Engineer: The target is an HPt domain-containing protein from the Bacteroidota/Chlorobiota group.

Target sequence: MKLPEDPFIRELLPEFVDTWIQDIGAQFNALIEAKNWDDLYRFGHTLKGSCFQFGLDNIAAQGIELMGYAKEHDLDNAFKMGDILRNSFVEIKTELENNPDFK

Starting nanobody, numbered sequentially along the chain: QVQLVESGGGLVQAGGSLRLSCAASGRTSSVHTMGWFRQAQGKEREFVATIYLRKGRTYYTNSVKGRFTISRDDATNTVYLQMNSLKPEDTAIYYCAADTLAMPGIIYDEEDFAYWGQGTQVTVSS

Modelled complex:
């Protein structure tokens, strides 16, 4: 994992990942259940922008995919994104826990 | 559903100061980020400042750093923009914005904000 060069952004990364694992996943699931396509699109857009800022390009690409699914009202693929996103953030959390720069 | 009402705009001489206020009402406990945008005549709306309410973390566009300060009064659900050393280039309609997604990162794109105020005019004369 390539860490961001900006110390301000680097300092935020552990909290961002923890927030996703602990809180934001339930928010995503609620949007899926409500079929709230406008908020799902905005969710994907925010995910894309934030993850690019943190250097999490693979997750940013998942945000772009979610924006497309939301625009098309593609419930099947949008629903699958929940587990994909959760697994991606858990992997990043494991990498952070093993990185001495974040002890 | 969150409602935002801006106030504090007006006419001021260059070098002067104004403080904008944004009062939030409705489901304000679900608001995690608030910010200010502005739109000058004939231009696109642009980011000015945001505050991530949980940690009080702030971010500013480069042209206002050192001159503008965003803050929040937790007791009143009101966000302020203190604007000092105002320039004619700061003339614009200023909009308050809010988002309910709990994102701790830097959020400055207007597409990320779900709720918007009506705007308040700031005019800076030479």
């Amino acid at each position: 994992m390539k860490l961001p060069e900006d110390p301000f952004i680097r300092e935020l990364l552990p909290e961002f990942v923890d927030t996703w694992i602990q809180d934001i996943g339930a928010q995503f699931n609620a949007l899926i259940e409500a079929k709230n396509w406008d908020d799902l699109y905005r969710f994907g857009h925010t995910l894309k922008g934030s993850c690019f800022q943190f250097g999490l390009d693979n997750i940013a690409a998942q945000g772009i995919e979610l924006m497309g699914y939301a625009k098309e009202h593609d419930l099947d693929n949008a629903f699958k994104m929940g587990d994909i996103l959760r697994n991606s953030f858990v992997e990043i959390k494991t990498e952070l826990e093993n990185n001495p720069d974040f002890k | 559903q969150v409602q935002l009402v801006e106030s504090g705009g007006g006419l001021v001489q260059a070098g002067g100061s104004l403080r904008l206020s944004c009062a939030a009402s409705g489901r304000t406990s679900s608001v995690h980020t608030m910010g200010w945008f502005r739109q000058a005549q004939g231009k696109e709306r642009e980011f000015v400042a945001t505050i991530y309410l949980r940690k009080g973390r702030t971010y500013y566009t480069n042209s206002v750093k050192g001159r503008f300060t965003i803050s929040r009064d937790d007791a009143t659900n009101t966000v302020y923009l203190q604007m000092n050393s105002l320039k004619p280039e700061d003339t614009a309609i200023y909009y308050c914005a809010a988002d309910t997604l709990a994102m701790p990162g830097i959020i400055y794109d207007e597409e990320d904000f779900a709720y918007w105020g009506q705007g308040t005019q700031v005019t800076v004369s030479s």

Analyst: Every structure and binding outcome discussed here is computed rather than measured.

Engineer: Do Leu101Trp, Asp112Glu and Ala114Gly, all in the binder's CDR3 loop, leave binding intact?

Analyst: No, they impair predicted binding. Originally, Leu101 rests against the target's Gln27, Arg42 and Phe43, Asp112 hydrogen-bonds to its His45 and Thr46, and Ala114 grazes its Arg42. The mutant has no reliable placement. Tryptophan may be too bulky or glutamate too long, but their effects can't be separated.

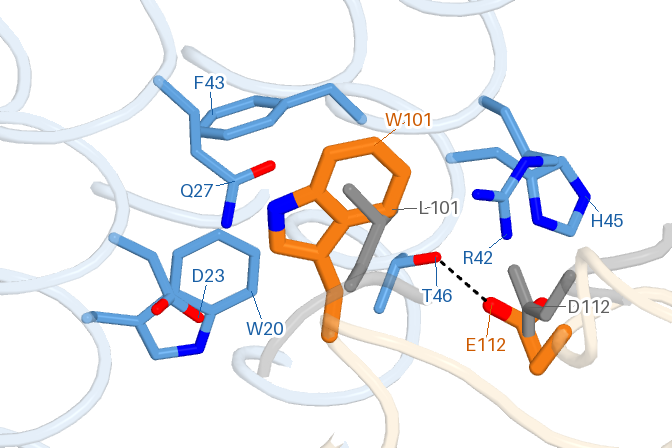
Leu101Trp and Asp112Glu near the target's Phe43, His45 and Thr46, with old side chains gray, new ones orange and target residues blue. In every panel, a dashed line is a polar contact in that particular model; a bond that most other predictions lack is treated as absent in the text.

Engineer: Ala102Ile with Pro104Ser: keep or toss?

Analyst: Toss; predicted binding worsens. Ala102 only brushes the target, while Pro104 lies against the target's Phe16 and Thr19. The mutant's position is uncertain. Serine gives up proline's rigidity and nonpolar surface, which may matter, though isoleucine could also crowd the site.

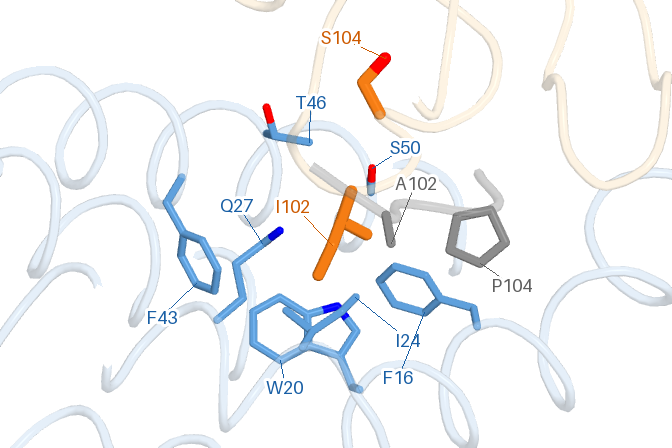
Ala102Ile and Pro104Ser, overlaid on the earlier pose, near the target's Phe16, Trp20 and Gln27.

Engineer: Any binding benefit from Met103Thr with Pro104Ile?

Analyst: No predicted benefit, no harm, so the starting design remains the running best. Threonine retains methionine's contact with the target's Thr46 but loses Trp20. Isoleucine holds on to the target's Phe16 and trades Thr19 for Glu15, while the binder's Ile107 gains a backbone hydrogen bond to Gln53. Proline is apparently dispensable here, perhaps because its substitute is also nonpolar.

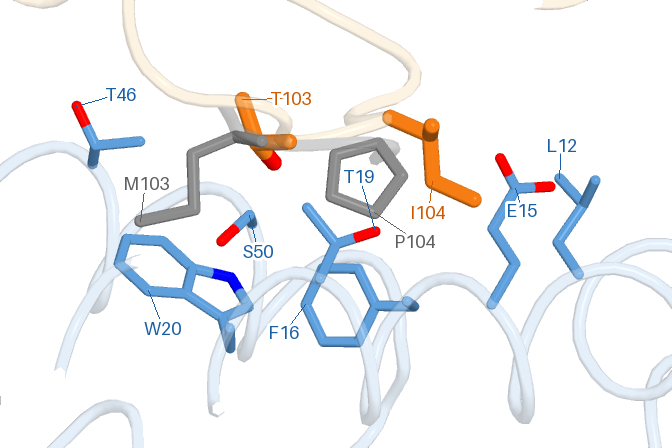
Met103Thr and Pro104Ile with the target's Glu15, Phe16, Trp20 and Thr46.

Engineer: Does binding survive Asp99Trp, Leu101Gln and Asp112Glu?

Analyst: No, it is predicted to weaken, with no convincing binding arrangement. Asp99 only skims the target's Arg42, but the other replacements put a polar group where leucine meets the target's Phe43 and lengthen the acid that bonds to His45 and Thr46. Any of them could be responsible.

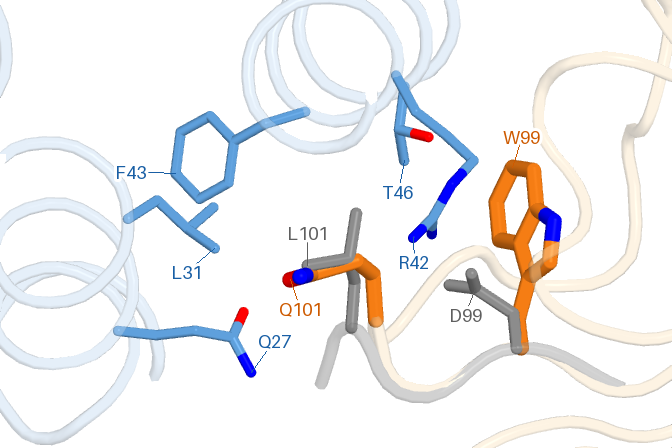
Leu101Gln and Asp99Trp, overlaid on the earlier pose, near the target's Gln27, Arg42 and Phe43.

Engineer: Keep or toss Leu101Gly plus Gly105Asn?

Analyst: Toss; predicted binding drops sharply, and the model can't place the binder reliably. Glycine removes the side chain that covers the target's Phe43. Asparagine adds a polar group where Gly105 skirts the target's Phe16 and Phe54. Both plausibly suit these aromatic surfaces poorly.

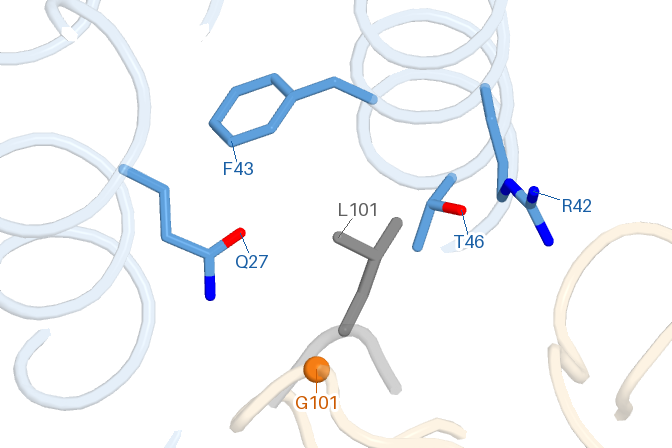
Leu101Gly beside the target's Gln27, Arg42 and Phe43.

Engineer: Is there anything to gain from Gly105Asp and Ala114Leu?

Analyst: Nothing. The pair is a predicted liability. Both original residues make only slight contact, and the mutant has no dependable pose to inspect. A charge beside the target's Phe16 and Phe54 could be costly, as could extra bulk at its Arg42.

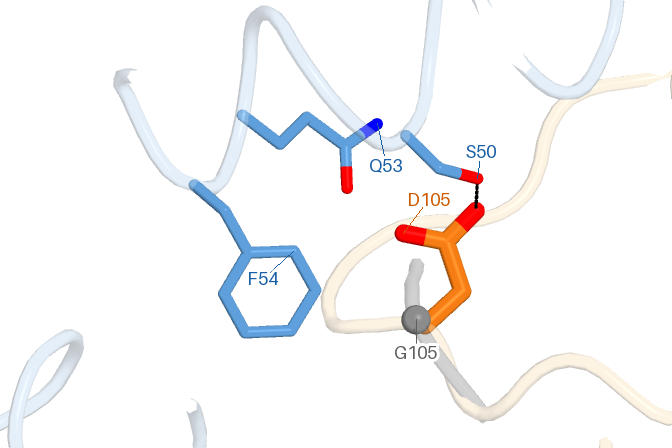
Gly105Asp near the target's Ser50, Gln53 and Phe54.

Engineer: Do Ile106Asn and Asp112Asn leave binding intact?

Analyst: No, they severely impair predicted binding, leaving the pose unresolved. Ile106 makes a hydrophobic contact with the target's Ile9, which asparagine would mimic poorly. At the binder's position 112, an amide replaces the charged group bonded to the target's His45 and Thr46. Both changes may contribute.

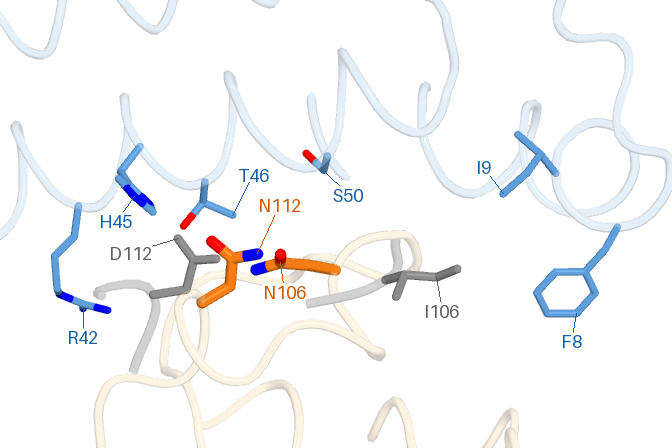
Ile106Asn and Asp112Asn with the target's Ile9, His45 and Thr46.

Engineer: Arg57Gly in CDR2, with Gly105Lys and Ala114Pro: keep or toss?

Analyst: Toss; computed binding worsens and the placement is unclear. Glycine removes the side chain lying against the target's Leu12, lysine brings charge near its phenylalanines, and proline constrains the binder's backbone. Which matters most is unknown.

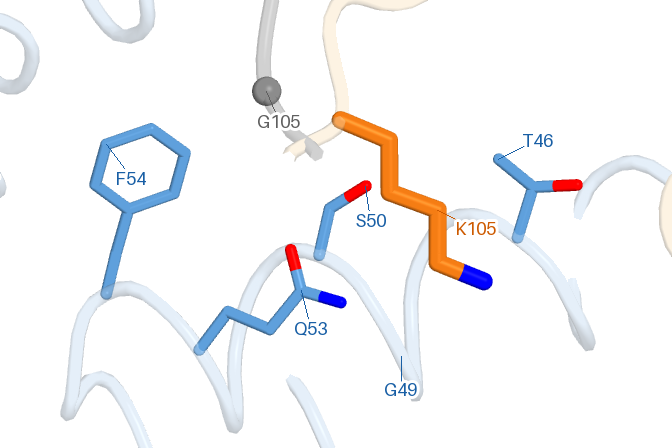
Gly105Lys near the target's Ser50, Gln53 and Phe54.

Engineer: Any binding benefit from Gly105Ile, Ile107Gln and Tyr108Leu?

Analyst: Neither benefit nor harm is predicted, so the starting design stays. Ile105 finds no stable contact, Gln107 sits more closely against the target's Thr46 than isoleucine did, and Leu108 grazes the target's Gln53 just as tyrosine did. This stretch appears to tolerate change, including nonpolar bulk at 105.

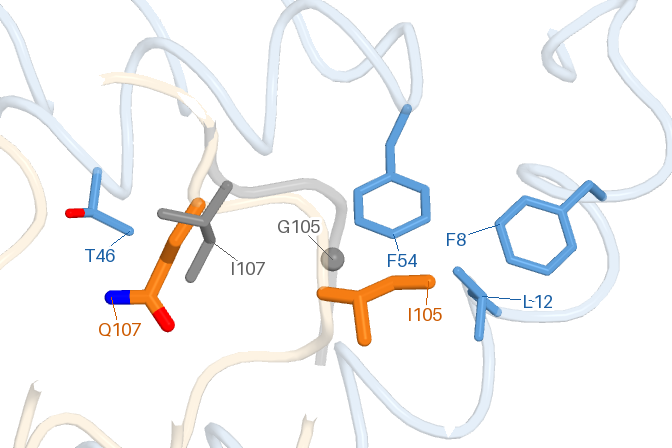
Gly105Ile and Ile107Gln with the target's Leu12, Thr46 and Phe54.

Engineer: Does binding hold up with Ala102Arg and Met103Gly?

Analyst: Yes, and it is predicted to improve, making this mutant the running best. Where alanine hardly made contact, Arg102 lies along the target's Asp23 and Gln27, forming a salt bridge with the former and a backbone hydrogen bond with the latter. Gly103 gives up methionine's contacts with Trp20 and Thr46 but bonds through its backbone to Asp23. The binder's Pro104 and Arg54 also gain hydrogen bonds to the target's Trp20 and Gln22, respectively.

Arginine complements the acid, and glycine may let the backbone approach more closely, but neither can be credited alone.

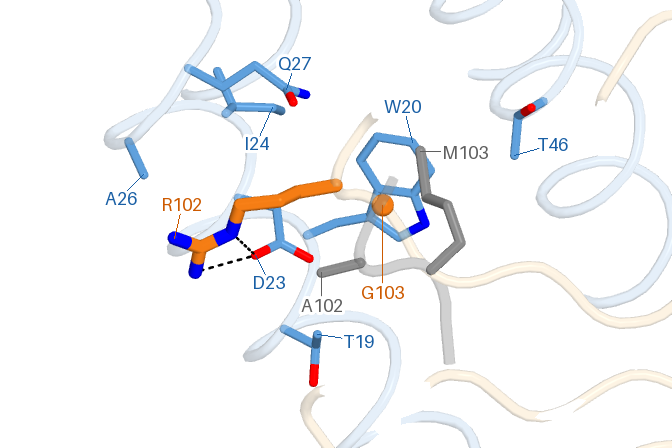
Ala102Arg and Met103Gly with the target's Trp20, Asp23, Gln27 and Thr46.

Engineer: Building on that, keep or toss Val31Ile in CDR1 with Ala114Lys?

Analyst: Toss; predicted binding worsens. Neither valine nor isoleucine at 31 steadily contacts the target. Lys114 forms a salt bridge with the target's Asp39, but also presses against Arg42, a like charge. The binder's Leu101 loses Arg42, and its Tyr52 loses a hydrogen bond to Asp23. Repulsion and these losses may outweigh the bridge and new backbone bonds to the target's Gln53.

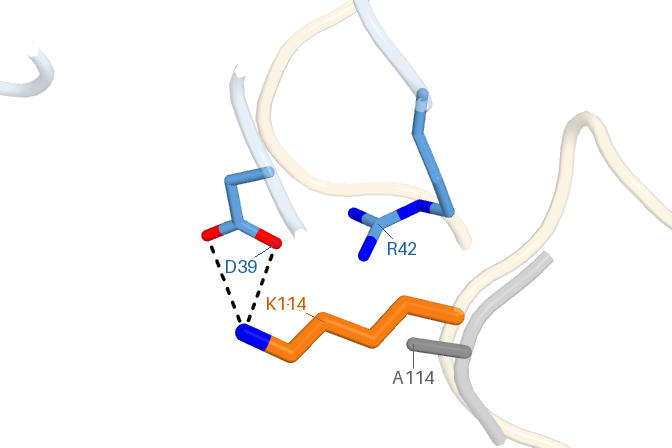
Ala114Lys with the target's Asp39 and Arg42.

Engineer: Do Arg57Leu and Asp112Asn bring any benefit?

Analyst: None. They are a predicted liability. In the running best, Arg57 contacts the target's Leu12 and forms a salt bridge with Glu15; leucine merely rests against Glu15. Asn112 still bonds to the target's His45 but loses aspartate's hydrogen bonds to the side chain and backbone of Thr46. Both charged residues seem to do work that their neutral substitutes can't.

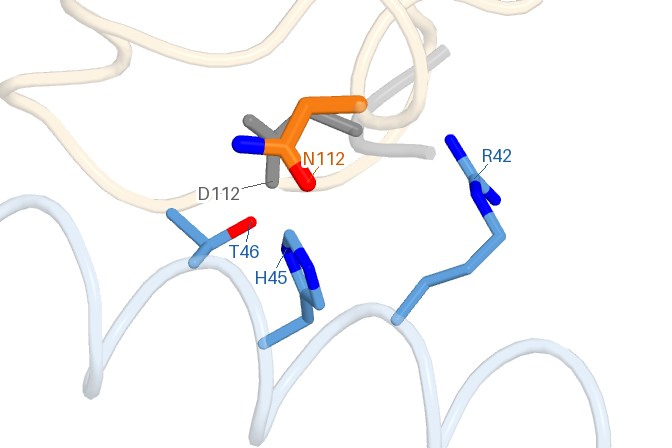
Asp112Asn with the target's Arg42, His45 and Thr46.

Engineer: Do Tyr108Ser and Ala114Lys leave binding intact?

Analyst: No, they impair modelled binding. Serine loses tyrosine's faint contact with the target's Thr46. Lys114 again pairs with the target's Asp39 while sitting close to the positive Arg42. The binder's Tyr52 and Arg54 also lose polar links to the target's Gln22 and Asp23, so the bridge may come at a price elsewhere.

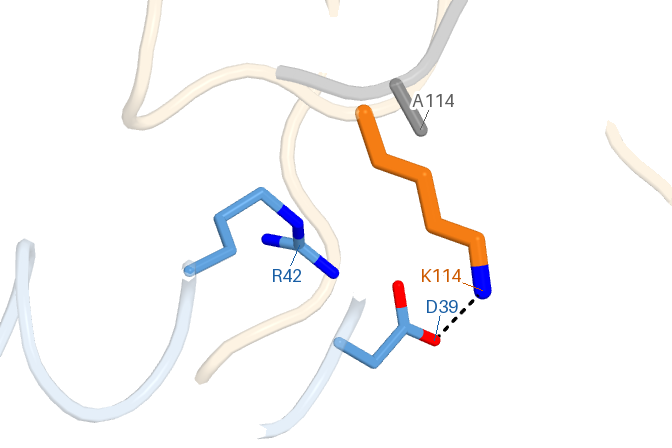
Ala114Lys beside the target's Asp39 and Arg42.

Engineer: Gly105Leu with Ala114Lys: keep or toss?

Analyst: Toss; predicted binding declines. Gly105 only skims the target's Ser50 in the running best, whereas leucine leans on Glu15, an acidic partner for a nonpolar side chain. Lys114 has the same mix of attraction and repulsion as before, and the binder's Tyr52 and Arg54 again lose hydrogen bonds. New contacts, including the binder's Tyr108 against the target's Gln53, apparently don't compensate.

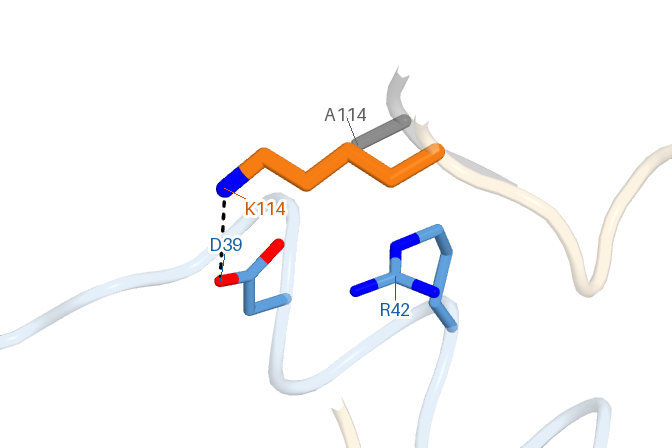
Ala114Lys near the target's Asp39 and Arg42.

Engineer: Any binding benefit from Arg57Asn, Leu101Val and Asp109Leu?

Analyst: None. They are a severe predicted liability, and no credible pose emerges. Asparagine can't reproduce Arg57's salt bridge to the target's Glu15. Valine shortens a side chain that nestles among the target's Leu31, Asp39, Arg42 and Phe43, and Leu109 can't make aspartate's hydrogen bond to His45. The losses may add up.

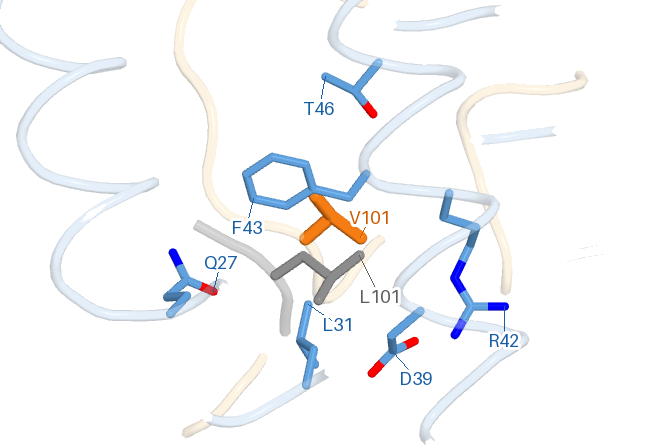
Leu101Val with the target's Leu31, Asp39, Arg42 and Phe43.

Engineer: Do Gly105Leu, Glu111Leu and Ala114Lys leave binding intact?

Analyst: Yes, and they greatly improve predicted binding, so this becomes the running best. The pose shifts. Leu105 now lies against the target's Phe16 and Thr19 as well as Glu15. Leu111 gives up glutamate's hydrogen bond to the target's His45 but still rests on it. Lys114 bridges to Asp39 and touches Arg42 without the close approach of like charges. The binder's Leu101 gains the target's Trp20 and Asp23, while its Tyr52 and Arg54 lose their links to Gln22 and Asp23.

The earlier Gly105Leu and Ala114Lys mutant differs only in retaining Glu111, so Glu111Leu makes the difference in this combination. Removing that charge or hydrogen bond may free the loop to settle differently. Its effect alone is unknown.

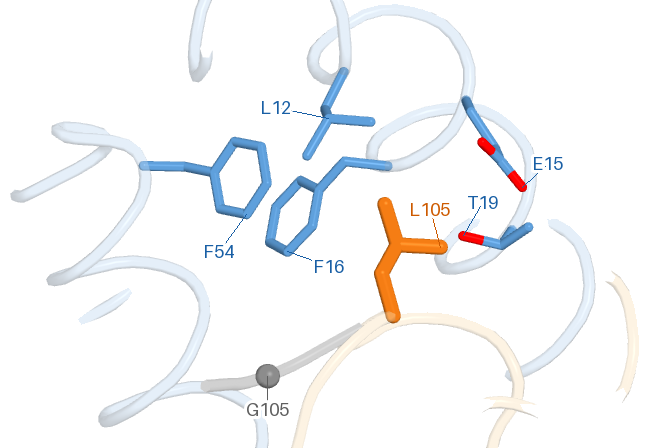
Gly105Leu, with the old binder overlaid on the new pose, near the target's Glu15, Phe16 and Thr19.

Engineer: Which design is best overall?

Analyst: That last mutant, carrying Ala102Arg, Met103Gly, Gly105Leu, Glu111Leu and Ala114Lys. It is predicted to bind far better than the start, with a confidently modelled interface.

Final sequence: QVQLVESGGGLVQAGGSLRLSCAASGRTSSVHTMGWFRQAQGKEREFVATIYLRKGRTYYTNSVKGRFTISRDDATNTVYLQMNSLKPEDTAIYYCAADTLRGPLIIYDELDFKYWGQGTQVTVSS

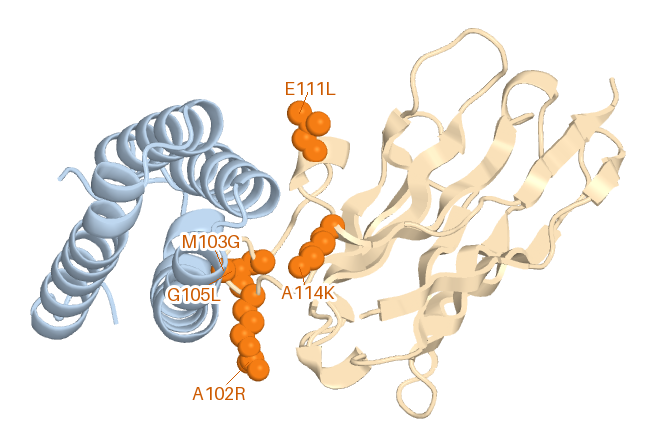
The whole final complex, with the target pale blue, the binder pale orange and side chains that differ from the start as orange spheres.

Engineer: What does this target want from a binder?

Analyst: The predictions favor a CDR3 that lays nonpolar side chains across the target's helices: Leu101 on Trp20 and Phe43, Pro104 on Trp20 and Thr46, Leu105 on Phe16, and Leu111 on His45. They also favor Arg102 with Gly103, whose backbones bond to the target's Asp23, although the arginine's salt bridge is absent from the final pose.

Charges work where they have well-placed partners: the binder's Asp112 with His45 and Thr46, and its Arg57 with Glu15. Lys114 pairs with the target's Asp39, but features in a predicted gain only alongside Leu105 and Leu111.

The predictions argue against replacing the binder's Leu101, Asp112 or Arg57, putting polar side chains at its position 105, or crowding the target's Arg42 with positive charge. Those warnings all come from combined replacements, so each is an inference.